A nanobody against the catabolite repression HPr of Eubacteriales

The target is the catabolite repression HPr from Eubacteriales, a member of a family of small bacterial proteins involved in regulating carbon use.

Target sequence: MISREMEIKIPSGLDPSTIALFIQIASQYDSSVYVEVKNKKVNAKSIMGMMTLGVPAGGKINVIAKGDDETKAIEHIGKYLNNDLAH

Starting nanobody: QVQLQESGGGLVQAGGSLRLSCAASRSLDDFVLVNWYRQPPGMQRELVATIIVFGVTNYADSVKGRFTISRDRARNTVYLQMNSLKPEDTGVYYCNAELDTPDADAKNKYWGQGTQVTVSS

The site spans a helix carrying the target's A20, I23, Q24 and S27, a loop and helix running from K45 to G49, and strands bearing S32, Y34 and N43. The nanobody's CDR1 and CDR2 lie against the helices, while CDR3 reaches across S46 to the strands. Both chains are numbered sequentially, without an antibody numbering scheme.

Every structure, and every gain or loss in binding, is a computational estimate rather than a measurement. Each trial makes a pair of swaps in the template, the best nanobody so far, so neither swap can be judged alone.

Trial 1, T50A+V56I, is predicted to strengthen binding. In CDR2, A50 still rests against the target's Q24 but gives up the hydrogen bond that threonine made, and the binder's N35 now bonds to Q24 instead. I56 keeps valine's contact with the target's A20 and L21 and extends to S17. Wider coverage of the helix may help, with Q24 still supplied with a polar partner. Both swaps enter the template.

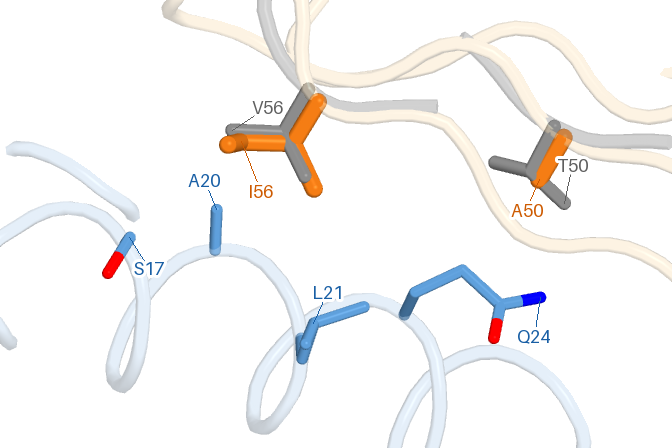
T50A+V56I beside the target's S17, A20, L21 and Q24, with old side chains gray, new ones orange and target residues blue. Here and below, any dashes link polar atoms that lie close in one sampled model; the text goes by what most predictions agree on, which may be fewer bonds.

Trial 2, F54W+D100G, has much lower predicted affinity, and the variant cannot be placed reliably on the target. In the template, F54 of CDR2 lies against the target's P16 and I47, while D100 of CDR3 hydrogen-bonds to S46 and the backbone of I47 and M48. A carboxylate suits the exposed backbone amides at the start of a helix, and glycine offers no substitute. The larger tryptophan may also fit poorly.

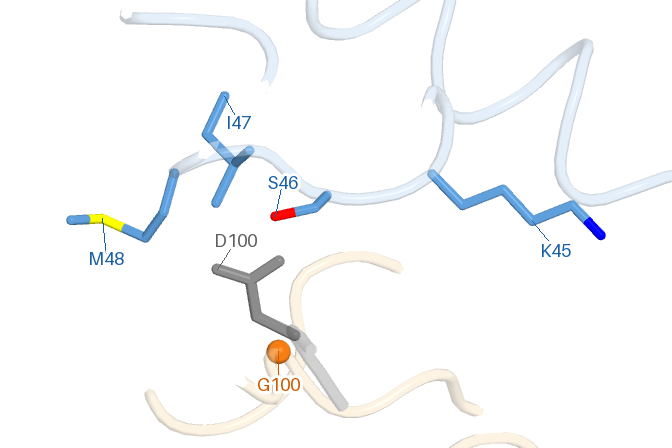
D100G near the target's K45, S46, I47 and M48, with the variant laid onto the template's pose.

In trial 3, N35K+F54W is predicted to bind far worse, with no dependable binding geometry. The CDR1 swap replaces the asparagine bonded to the target's Q24 with a long, charged side chain that may be hard to accommodate. Tryptophan at 54 is common to this trial and the previous one, which makes it suspect without proving it responsible.

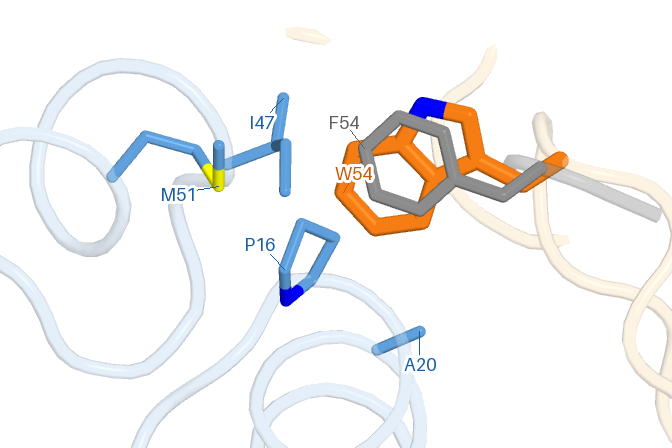
F54W near the target's P16, A20, I47 and M51, with the variant laid onto the template's pose.

Trial 4, V53I+T101S, is predicted to stabilize the complex greatly. I53 in CDR2 meets the target's I47, as valine did, and S101 in CDR3 keeps the backbone hydrogen bond to N43. Elsewhere, the binder's E98 and K109 gain hydrogen bonds to the target's S27, although D100 loses its bond to the M48 backbone. Better nonpolar filling and a slight resettling of CDR3 are plausible causes, but the contacts hardly explain so large a gain. This variant becomes the template.

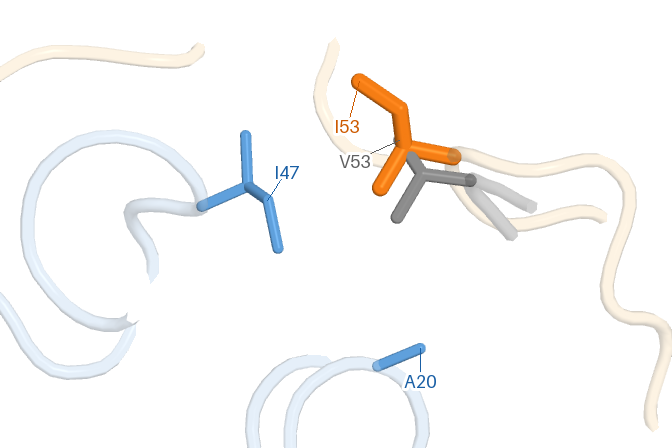
V53I beside the target's A20 and I47.

With V32N+L33Y in trial 5, predicted affinity is far lower. In CDR1, V32 had nestled against the target's I23 and I47; asparagine leaves I23 and bonds to the backbone of K45 and I47. L33 had spanned I23, Q24 and S27, whereas tyrosine meets only S27. The new hydrogen bonds apparently do not repay the loss of close nonpolar cover over I23.

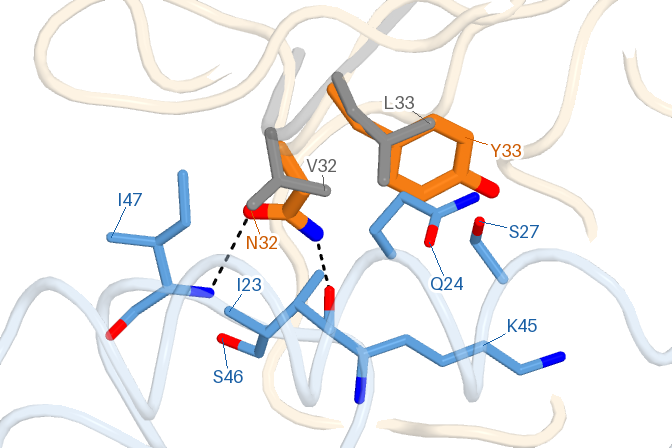
V32N+L33Y with the target's I23, Q24, S27, K45, S46 and I47.

Trial 6, S101N+P102N, is predicted to weaken binding. N101 preserves the backbone bond to the target's N43, and N102 only grazes the surface, much as proline did. The binder's K109 loses a hydrogen bond to S27. Removing proline may loosen CDR3, though the contacts give little evidence of the cause.

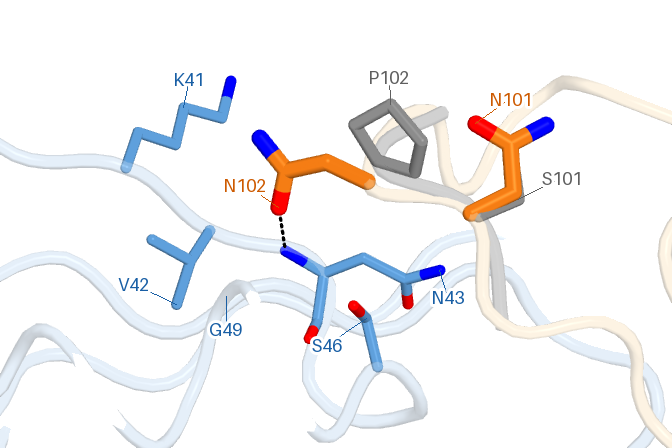
S101N+P102N near the target's K41, V42, N43, S46 and G49.

In trial 7, N35S+D100E is predicted to bind better. S35 gives up asparagine's bond to the target's Q24 and makes no lasting contact. E100 keeps the bonds to S46 and the I47 backbone, while also lying against M48 and bonding to its backbone. The binder's A104 gains a backbone bond to Y34. The longer acid may cap the helix while letting CDR3 settle against the strand. Both swaps are carried forward.

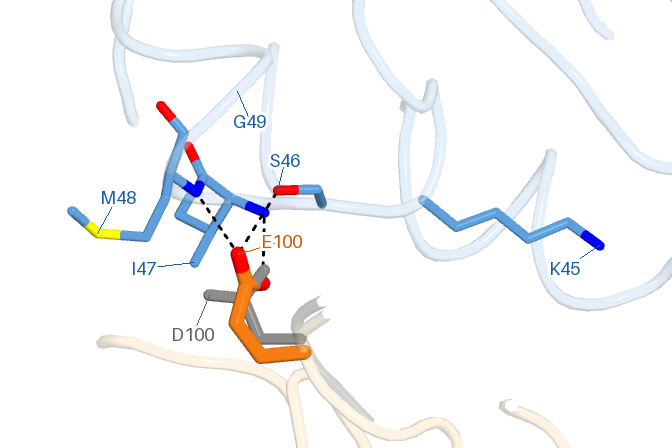
D100E beside the target's K45, S46, I47, M48 and G49.

Trial 8, I56T+D105R, is predicted to destabilize the complex severely. I56 only brushes the target's S17 and A20 in this template, and threonine has no persistent contact. In CDR3, D105 had hydrogen-bonded to the target's S32 and Y34; arginine loses those bonds and brings a positive charge near the target's K66. Lost bonding and charge repulsion are the likelier explanation.

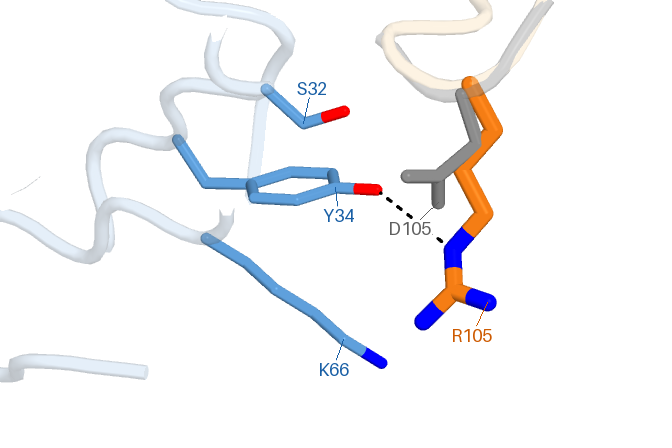
D105R near the target's S32, Y34 and K66.

For L33V+F54V, in trial 9, predicted affinity is much lower and the placement of the nanobody is uncertain. Valine is shorter than leucine and may fail to span the target's I23, Q24 and S27 from position 33. F54 has no stable target contact in this template, so any cost of shrinking it could be indirect.

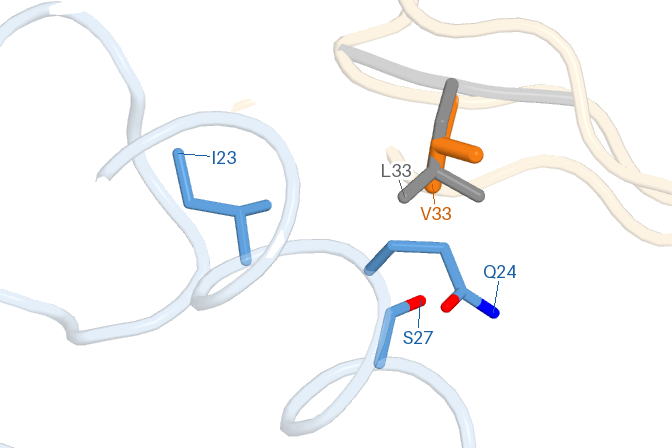
L33V near the target's I23, Q24 and S27, with the variant laid onto the template's pose.

Trial 10, V32L+A104M, is predicted to weaken binding sharply. L32 retains the target's I23 and I47 and adds K45, but its neighbor L33 loses I23 and Q24. A104 had sat against the target's S32, Y34 and N43, with backbone bonds to S32 and Y34; methionine keeps only side-on contact with Y34. The added bulk probably displaces residues that already fit closely.

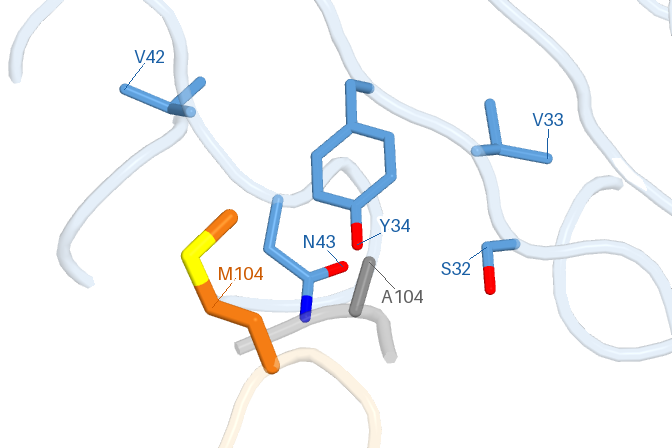
A104M beside the target's S32, V33, Y34, V42 and N43.

In trial 11, N58M+E98A is predicted to bind much worse. N58 in CDR2 hydrogen-bonds to the target's Q24 in the template, whereas methionine merely touches it. E98 in CDR3 bonds to the target's S27 and lies along K45, while alanine scarcely reaches S27. Both swaps remove polar partners of the helix, a likely cost that a new salt bridge from the binder's K109 to D30 does not offset.

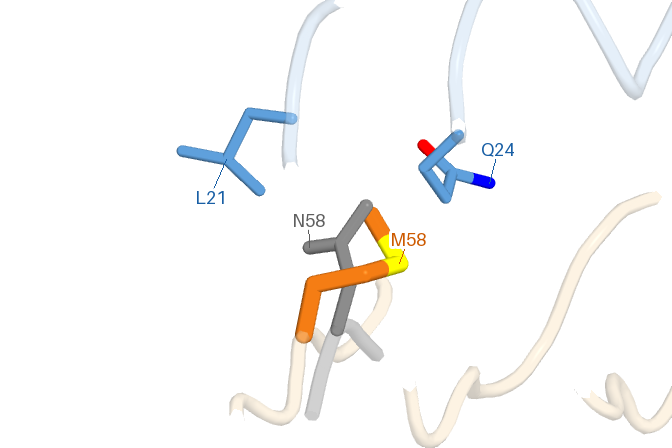
N58M near the target's L21 and Q24.

Trial 12, S101T+A104Y, gives a far lower predicted affinity. The restored threonine keeps the backbone bond to the target's N43. Y104 still contacts Y34 and N43 and bonds to S32, but loses the backbone bond to Y34, and the binder's D105 loses its bonds to S32 and Y34. As with methionine, a large residue at 104 seems to disturb the fit along the strand. Undoing the earlier serine swap may contribute too.

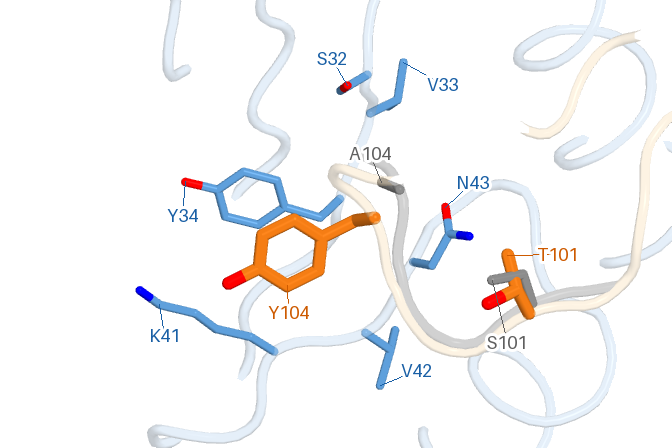
S101T+A104Y with the target's S32, V33, Y34, K41, V42 and N43.

A104P+D105P, in trial 13, is predicted to destabilize the complex substantially. P104 remains against the target's Y34 and N43, but alanine's backbone bonds to S32 and Y34 vanish, as do those from the D105 side chain. Proline has no amide hydrogen to donate and restricts the backbone, so this pair is probably ill suited to hydrogen bonding along a strand.

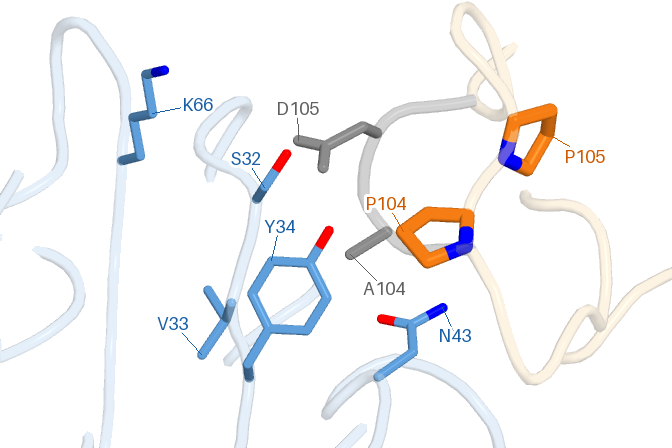
A104P+D105P near the target's S32, V33, Y34, N43 and K66.

Trial 14, E98R+E100D, is predicted to bind far worse. R98 still bonds to the target's S27 but places a positive charge beside K45, where glutamate was complementary. D100 keeps the bonds to S46 and the I47 and M48 backbone, showing that either acid can make them. The binder's A104 loses its backbone bonds to the strand. Repulsion at 98 is a plausible cause, though the shorter acid may also shift the loop.

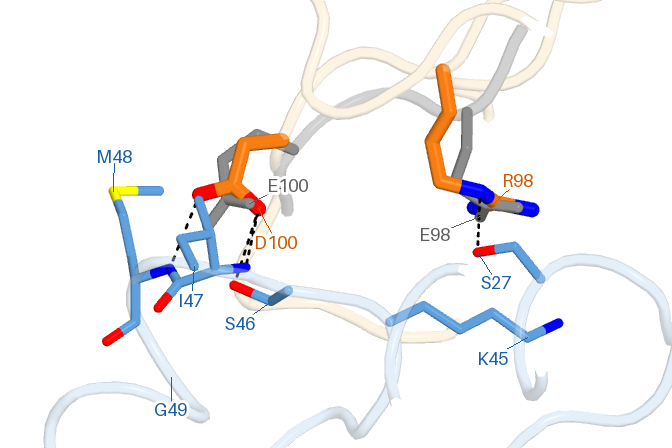
E98R+E100D beside the target's S27, K45, S46, I47, M48 and G49.

In trial 15, L33Y+D105P is predicted to weaken binding greatly, and no trustworthy arrangement of the complex emerges. The swaps replace the leucine covering the target's I23, Q24 and S27 and the aspartate bonded to S32 and Y34. Each has already appeared in a much poorer variant, and together they may undermine both sides of the interface.

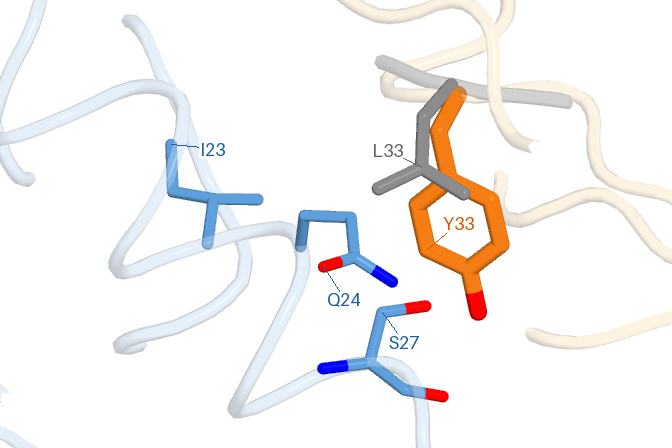
L33Y near the target's I23, Q24 and S27, with the variant laid onto the template's pose.

With E100Y+D103E in trial 16, predicted affinity is much lower, and the variant's position on the target is unresolved. D103 only skims the target's Y34 and N43, and glutamate preserves its charge. The likelier problem is tyrosine at 100, which, like glycine, lacks a carboxylate for S46 and the backbone of I47 and M48.

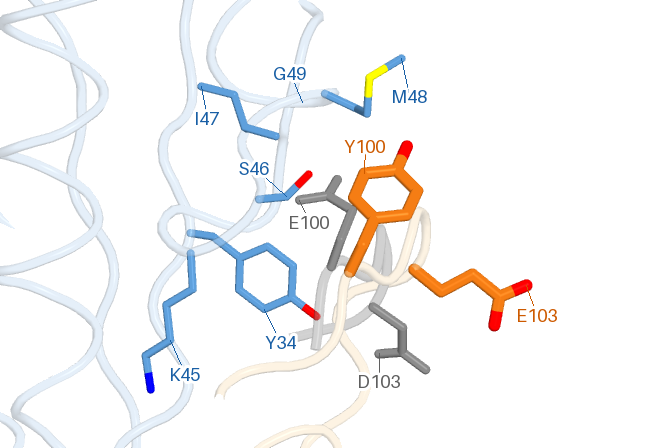
E100Y+D103E near the target's Y34, K45, S46, I47, M48 and G49, with the variant laid onto the template's pose.

Trial 17, F54S+I56V, is predicted to bind much worse, and the nanobody adopts a different pose. Neither new residue keeps a consistent target contact, but F54 had none either, and I56 only lightly met the target's S17 and A20. These contacts do not explain the loss; the larger side chains may help shape CDR2.

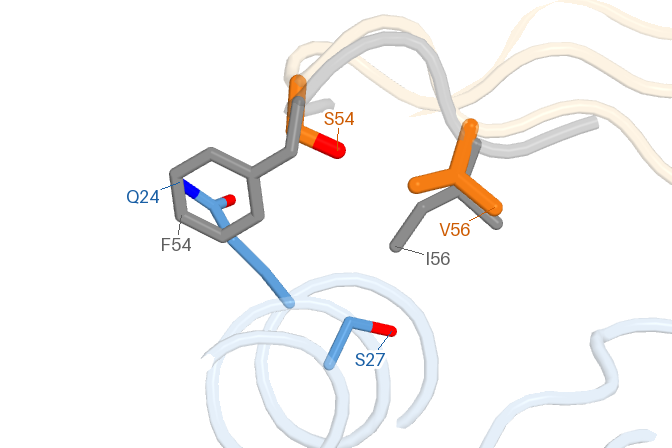
F54S+I56V with the target's Q24 and S27, the template laid onto the variant's new pose.

The best design overall comes from trial 7 and carries N35S+T50A+V53I+V56I+D100E+T101S. It is predicted to bind far better than the starting nanobody, with a confidently modelled interface.

Final nanobody: QVQLQESGGGLVQAGGSLRLSCAASRSLDDFVLVSWYRQPPGMQRELVAAIIIFGITNYADSVKGRFTISRDRARNTVYLQMNSLKPEDTGVYYCNAELESPDADAKNKYWGQGTQVTVSS

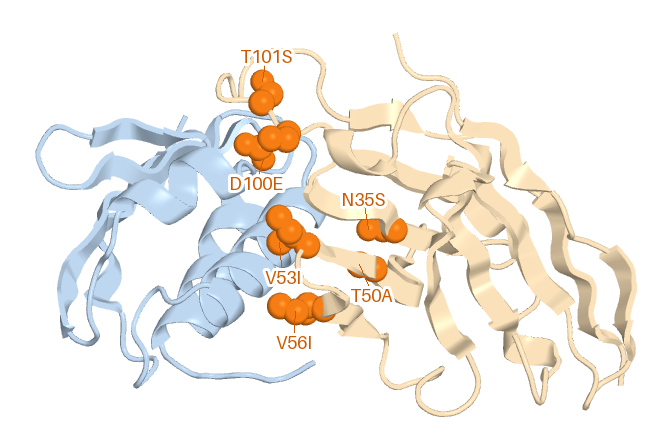
The final complex, with the target pale blue, the binder pale orange and side chains that differ from the start as orange spheres.

On the target's helices, the predictions favor aliphatic side chains of closely matched size: the binder's V32 and L33 over I23, I52 against A20 and Q24, and I53 against I47. They also favor polar partners for the target's Q24 and S27, supplied by N58, E98 and K109, and an acid at binder position 100 for S46 and the adjoining helix backbone. The best design has glutamate there, with serine at 101 bonding through its backbone to N43.

Along the strand, the predictions favor a small residue with a free backbone amide at binder position 104 and aspartate at 105, both bonding to the target's S32 and Y34. They disfavor bulk or proline at 104, resizing V32 or L33, removing the acid at 100, and positive charges facing the target's K45 or K66. Every variant that replaces F54 also fares much worse, despite that residue's lack of firm contact in the final model. Because all swaps come in pairs, these preferences remain inferences about individual positions.